Scientist: What is the target, and where does the binder sit?

Colleague: It is an IclR family transcriptional regulator from Actinomycetes. The site consists of exposed strands and neighboring helices, with a binder strand pairing between two target strands. All structures and outcomes here are computed predictions, not measurements.

Scientist: The target sequence is MGDVHCMVVVDRLDSSHAVRTFHQIGDTSPLHATSVGRAVLTHLSRAEVDEVVAGGLKRFGDTTITDPDALRADLAEVRWHGYALNINQYRPGVCAVAAPILDEDGTPLAALAVSLPDSRLDTGRLPELGRQVAAAAQEITSRRLG

The starting minibinder, 66 residues long, is MTRTVEIRRPDSDEPVVVTLSDIDADVVEVAVLFSPDNVLYVALHDDGDDSVIYVDGGNGRVVFRR

A model of the two together, with the target as the first chain:
């Protein structure tokens, strides 16, 4: 099983008090279409980004980034701000923010993400949420995972 | 509501623990980059839920621990 270009959901808390569902944990997601994926992708090598682009940027919704130049521009913004925003790009009605967790060499290991329905969040407040998530992820990175 | 992220490598004696008490979001999630060498033990907790989940990124398995 040599799939090198996806994120795997390892744990998830939902404030609705819903019983965790088996199909959400262990699910894979594409690097280009999710906030967790782009938070990691911006820290991968140019060659790795090129491989993701060459594999095709599948559309999941109207706002999914499917243009390679647009993706590269987005990754530069993610790298600069330390977090990735996702507004309806993977699942309609969902807004998410993610920030990378890196090892001591700067190699991405994981992403920490939060999400809300788009009806609950003023999009003007997403950058502040992004900075909060990025700070938490940076705290994990700075403590070195051993 | 207080939410806690606990994360470590398998060979580490001590997890990194970070608290997310001031983030107003419905869902908190951790996702791991799938890779043969990337194995992390992750647990997310809130005031009413105490669960631990592992993912072995190298062989694509999800491992649960309680």

What happens with binder Val16 to Ile, Val32 to Ala and Phe34 to Pro?

Colleague: The modelled interaction gets stronger, and this becomes the working design. Ile16 keeps valine's contacts with target Ile140, Arg143 and Leu145. Ala32, in the pairing strand, keeps its backbone bond to target Val8 but leaves Val10. Pro34, just past that strand, rests on target Val8, giving up phenylalanine's contacts with Asp3 and Cys6. Smaller side chains may fit better here, though no substitution can be credited alone.

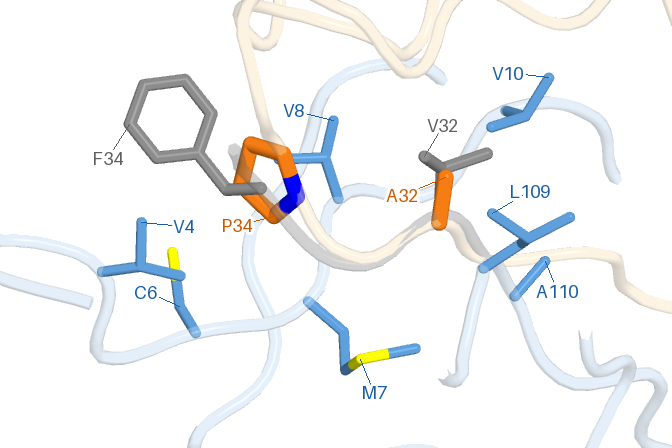
Val32 to Ala and Phe34 to Pro near target Cys6, Val8 and Val10, with old side chains gray, new ones orange and target residues blue. Only one of the repeated predictions is pictured each time, with dashes for its possible hydrogen bonds; the text follows the consensus of the predictions, so the two can differ.

Scientist: What about Ser12 to Glu, Ile16 to His and Ala32 to Gly?

Colleague: That comes out behind in the prediction. Glu12, in a loop, gains a salt bridge to target Arg144, but His16 and the binder's Ile7 and Arg9 all lose target Leu145. Gly32 keeps its backbone bond, though glycine generally destabilizes strands. The new polar contacts may not repay the lost hydrophobic packing.

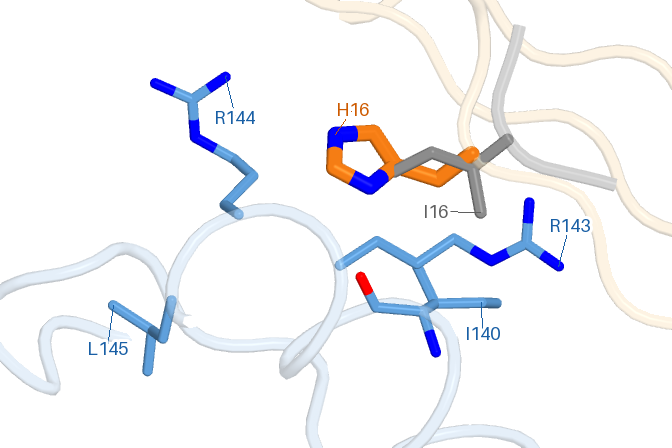
Ile16 to His beside target Ile140, Arg143, Arg144 and Leu145.

Scientist: And Val30 to His with Ala43 to Asp?

Colleague: The modelled interaction gets far weaker, with no reliable placement of the binder. Val30 pairs with the backbone of target Val10 and Asp11, and Ala43 grazes Asp11. A bulky ring could disturb the pairing, and aspartate could repel that acid, but both are guesses.

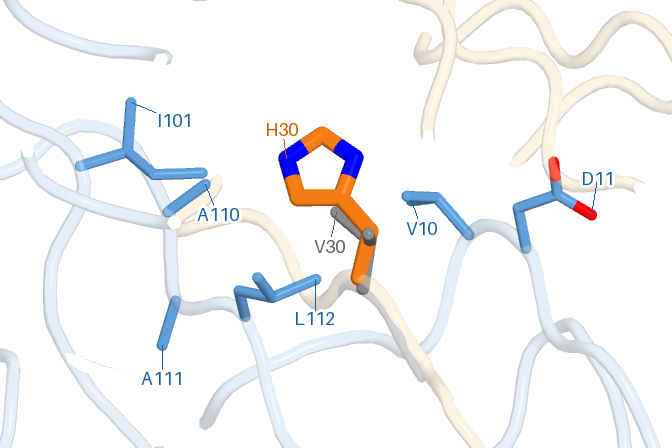
Val30 to His near target Val10, Asp11 and Leu112.

Scientist: How do Glu29 to Val, Ala31 to Phe and Leu44 to Glu fare?

Colleague: They fall far behind in the prediction, again without a trustworthy pose. In the working design, Glu29 forms a salt bridge with target Arg12, Ala31 nestles against target Met7 and Val36, and Leu44 lies along target Asp11 to Leu13. Phenylalanine may overfill alanine's space, and Glu44 would bring like charges together.

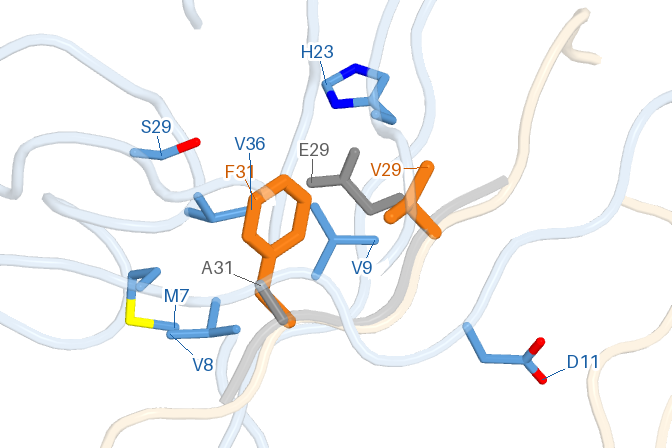
Ala31 to Phe and Glu29 to Val near target Met7, Val9 and Val36.

Scientist: What follows from Asp24 to Asn, Leu33 to Tyr and Leu44 to Ser?

Colleague: A weaker modelled interaction. The loop's salt bridge to target Arg120 becomes a neutral hydrogen bond at Asn24. Tyr33 trades target Met7 for target Leu44 and Pro108. The binder's Ser44 keeps a backbone bond to target Asp11 but loses leucine's packing. Any of these could contribute.

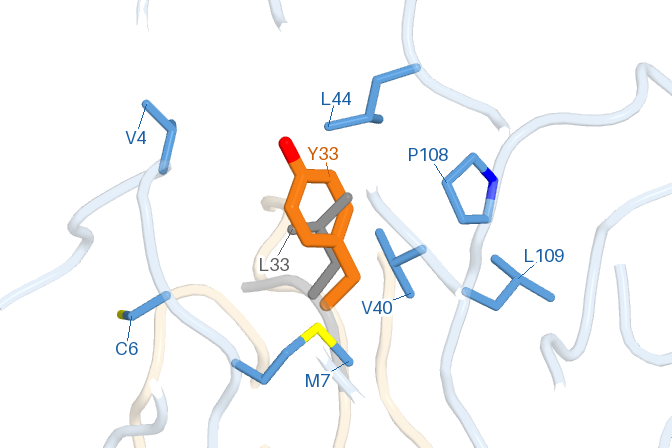
Leu33 to Tyr among target Met7, Val40, Leu44 and Pro108.

Scientist: What do Ile53 to Tyr and Val55 to Phe do, on the binder's fifth strand?

Colleague: The pair comes out ahead in the prediction and joins the working design. Ile53 touched target Phe22, whereas Tyr53 lies against target Val10, Asp11 and Ile25. Phe55 keeps valine's contact with target Val10 and extends to Val8. The broad rings plausibly cover this hydrophobic patch better, though their shares can't be separated.

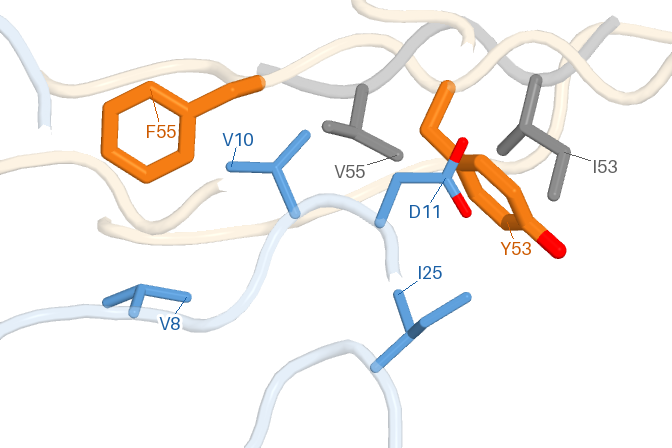
Ile53 to Tyr and Val55 to Phe by target Val8, Val10, Asp11 and Ile25, with the old binder overlaid on the new pose.

Scientist: Then Leu20 to Val, Asp46 to Glu and Phe55 to Asn?

Colleague: The modelled interaction weakens. The shorter Val20 no longer reaches target Leu112, while Glu46 still touches target Leu13. Asn55 contacts target Val10 and Asp11 but loses Val8, and the binder's Tyr53 slips off Val10. A small polar amide probably covers those valines poorly.

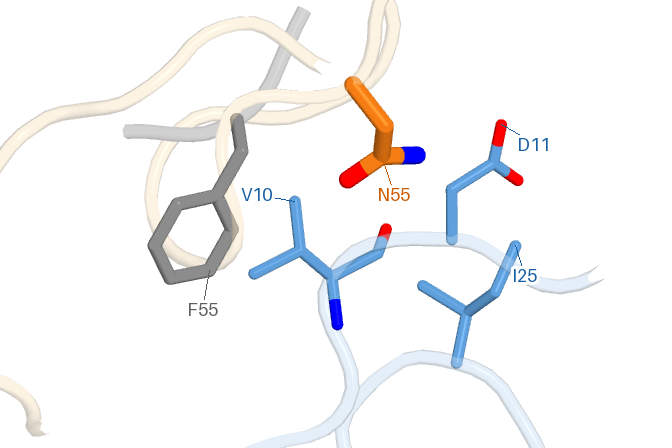
Phe55 to Asn near target Val10, Asp11 and Ile25, with the old binder overlaid on the new pose.

Scientist: How about Glu29 to Ser with Ser35 to Arg?

Colleague: The prediction is about level, so the working design stays. Ser29 keeps the backbone bond to target Ala113 but loses the Arg12 salt bridge and Val9 contact. Arg35, at a previously unengaged loop position, pairs with target Glu48. Either the changes offset each other or neither bridge matters much.

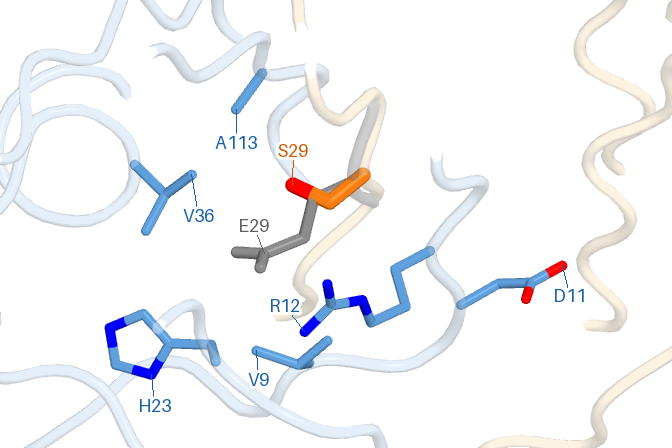
Glu29 to Ser near target Val9, Arg12 and Ala113.

Scientist: And Glu29 to Ser with Met1 to His and Asp46 to Glu?

Colleague: This combination comes out behind in the prediction. Neither residue at position 1 holds a lasting contact, and Ser29 sheds the same interactions as before. Glu46 stays on target Leu13, but the binder's Asp49 loses it, and binder Ile23 leaves target Val114. The longer acid may unsettle its loop.

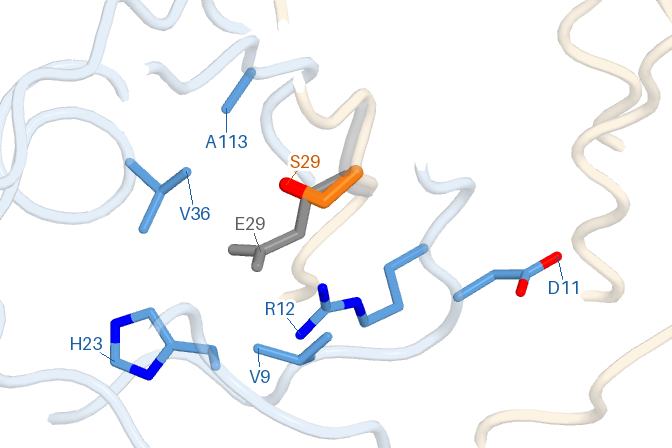
Glu29 to Ser beside target Val9, Arg12 and Val36.

Scientist: What if Val28 to Ile accompanies Glu29 to Ser and Ser35 to Arg?

Colleague: The modelled interaction is essentially unchanged, and nothing carries forward. Ile28, also a good strand former, preserves the backbone pairing with target Leu13. Arg35 now touches target Val4 and has no salt bridge, which suggests that Glu29's bridge is dispensable even without a replacement.

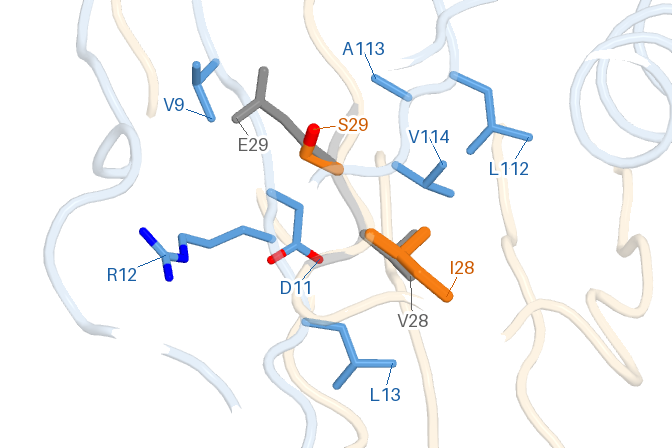
Glu29 to Ser and Val28 to Ile near target Arg12, Leu13 and Ala113.

Scientist: Where does a step with Val17 to Gln, Asp26 to Gln and Val27 to Leu land?

Colleague: Behind in the prediction. Gln17 retains the backbone bond to target Arg143, and Leu27 adds packing against target Arg12 and Asp14. Gln26, opening the pairing strand, keeps its backbone bonds but loses the salt bridge to target Arg120. Glu29's bridge also goes. Losing the charge at 26 is a plausible cost.

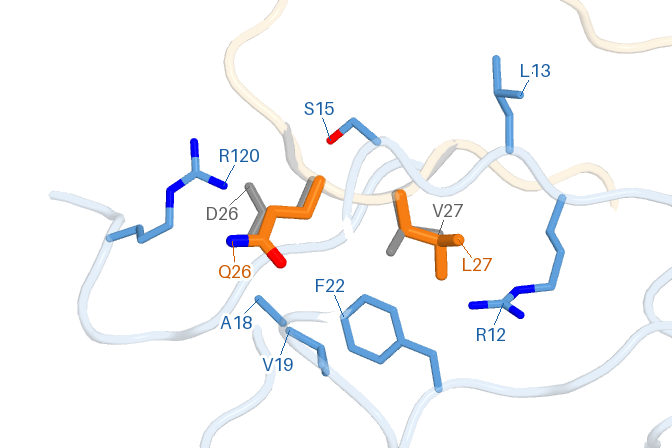
Asp26 to Gln and Val27 to Leu near target Arg12, Ser15 and Arg120.

Scientist: What comes of Val5 to Ala, Ile16 to Val and Asn38 to Arg?

Colleague: A much weaker modelled interaction. Ala5 loses valine's faint touch on target Leu112 and Ile140, and Val16 loses target Leu145. In the loop, Arg38 bonds to the backbone of target Pro108, where asparagine bonded to Leu109. The binder's Val17 also loses its bond to target Arg143. Several small losses may be adding up.

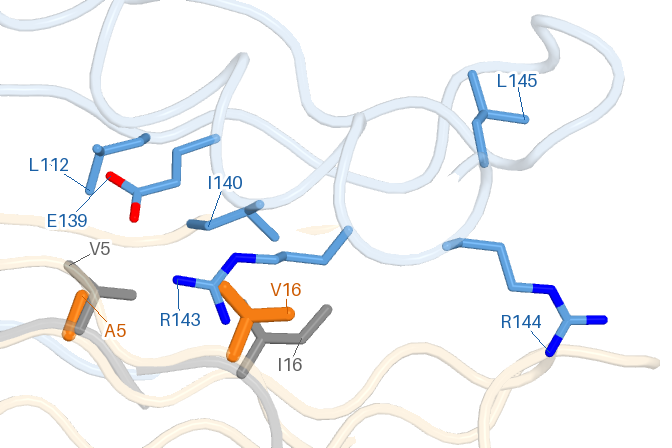
Ile16 to Val and Val5 to Ala near target Leu112, Ile140 and Leu145.

Scientist: And Asp46 to Glu with Asn59 to Arg?

Colleague: That step trails in the prediction. Position 59 makes no lasting contact either way. Glu46 only brushes target Leu13, which aspartate rested against, and binder Asp49 loses Leu13 again. Every step containing Glu46 shows that loss and a predicted setback, casting suspicion on it, though it never appears alone.

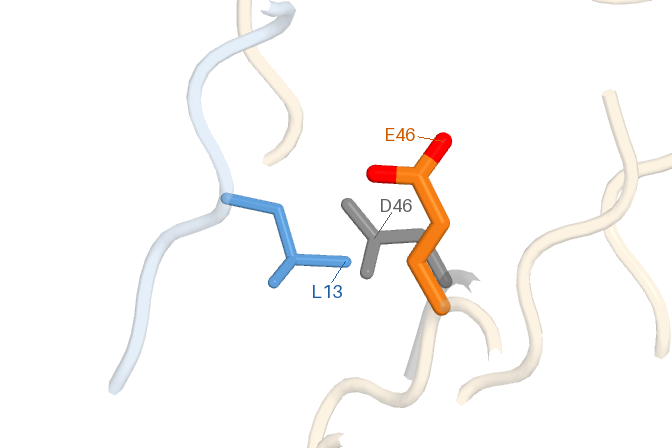
Asp46 to Glu beside target Leu13.

Scientist: How do Val18 to Met, Asp26 to Ser and Val27 to His compare?

Colleague: The modelled interaction gets weaker. Met18 stays on the target helix at Glu139 and Ile140 but loses Ala136. Ser26 offers target Arg120 a hydrogen bond in place of a salt bridge. His27 gains contacts, including a hydrogen bond to target Asp14, apparently without making up the difference.

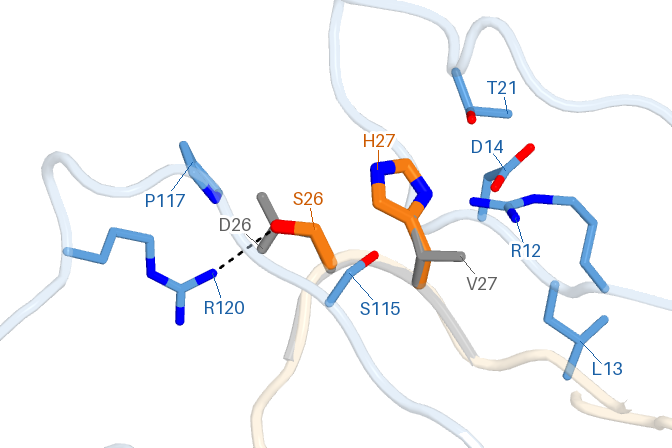
Asp26 to Ser and Val27 to His near target Asp14, Ser115 and Arg120.

Scientist: What about Asp26 to Met, Pro34 to Asp and Tyr53 to Ala?

Colleague: They come out far behind in the prediction. Met26 touches target Arg120 but loses both the salt bridge and the backbone pairing with target Ser115. Asp34 gains a backbone bond to target Cys6, yet puts a charge beside hydrophobic Val8. Ala53 cannot reach target Ile25. Strand pairing and hydrophobic cover both seem to suffer.

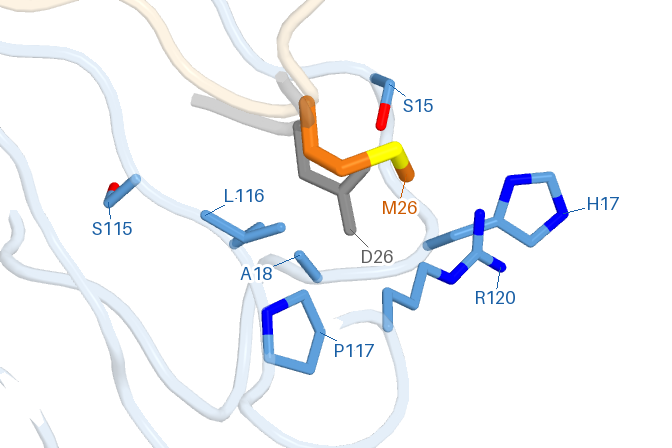
Asp26 to Met near target Ser15, Ser115 and Arg120.

Scientist: And Val27 to Ile with Asn38 to Asp?

Colleague: The modelled interaction weakens sharply. Ile27 keeps its backbone bond to target Ser115 and adds packing on Arg12 and Asp14. Asp38 loses the hydrogen bond to target Leu109's backbone and scarcely touches that residue. Asparagine can donate a hydrogen bond to a backbone carbonyl and aspartate cannot, which may explain the drop.

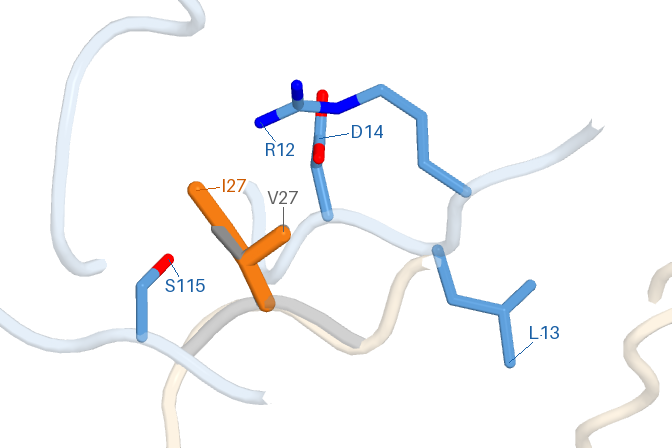
Val27 to Ile beside target Arg12, Asp14 and Ser115.

Scientist: What happens with Ala25 to Thr, Ala32 to Leu and Asn59 to Tyr?

Colleague: The design falls well behind in the prediction. Thr25 keeps alanine's contact with target Val114, Leu32 adds target Val10, and Tyr59 stays unengaged. Nearby, binder Ile23 leaves target Val114 and binder Asp22 loses its bond to target Gln132. Crowding is possible, but the contacts don't explain so large a drop.

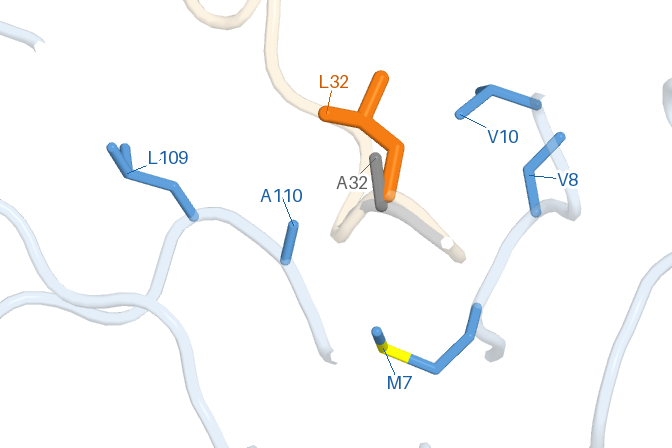
Ala32 to Leu near target Val8, Val10 and Leu109.

Scientist: Which design is best overall?

Colleague: The one carrying Ile16, Ala32, Pro34, Tyr53 and Phe55. It comes out far ahead of the start in the prediction, with a confidently modelled interface.

Its sequence is MTRTVEIRRPDSDEPIVVTLSDIDADVVEVAALPSPDNVLYVALHDDGDDSVYYFDGGNGRVVFRR

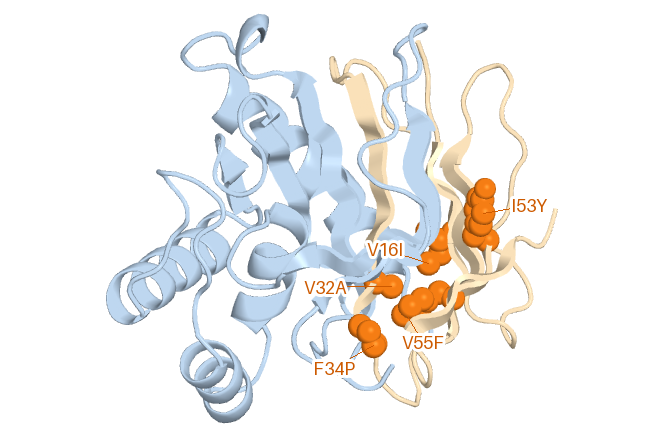
The final complex, with the target pale blue, the binder pale orange and side chains differing from the start as orange spheres.

Scientist: So what does this target want from a binder?

Colleague: The predictions favor an unbroken strand at binder positions 26 to 33, pairing with target Val8 to Ser15 on one side and Leu109 to Ser115 on the other. They favor compact side chains at 30 to 32, with Leu33 against target Met7 and Val40, followed by Pro34. Position 29 tolerates serine.

Around that strand, they favor aromatic rings at 53 and 55 over target Val8, Val10 and Ile25, and aliphatic residues at 16, 18, 20 and 44. The preferred polar anchors are Asp24 and Asp26 facing target Arg120, and Asn38 at the backbone of target Leu109.

They disfavor bulk or glycine in the strand's tight stretch, polar replacements on the hydrophobic patches, charge at 38 and glutamate at 46. Extra contacts at 27 bring no predicted gain in the combinations tried. Since every step combines substitutions, each single-position preference remains an inference.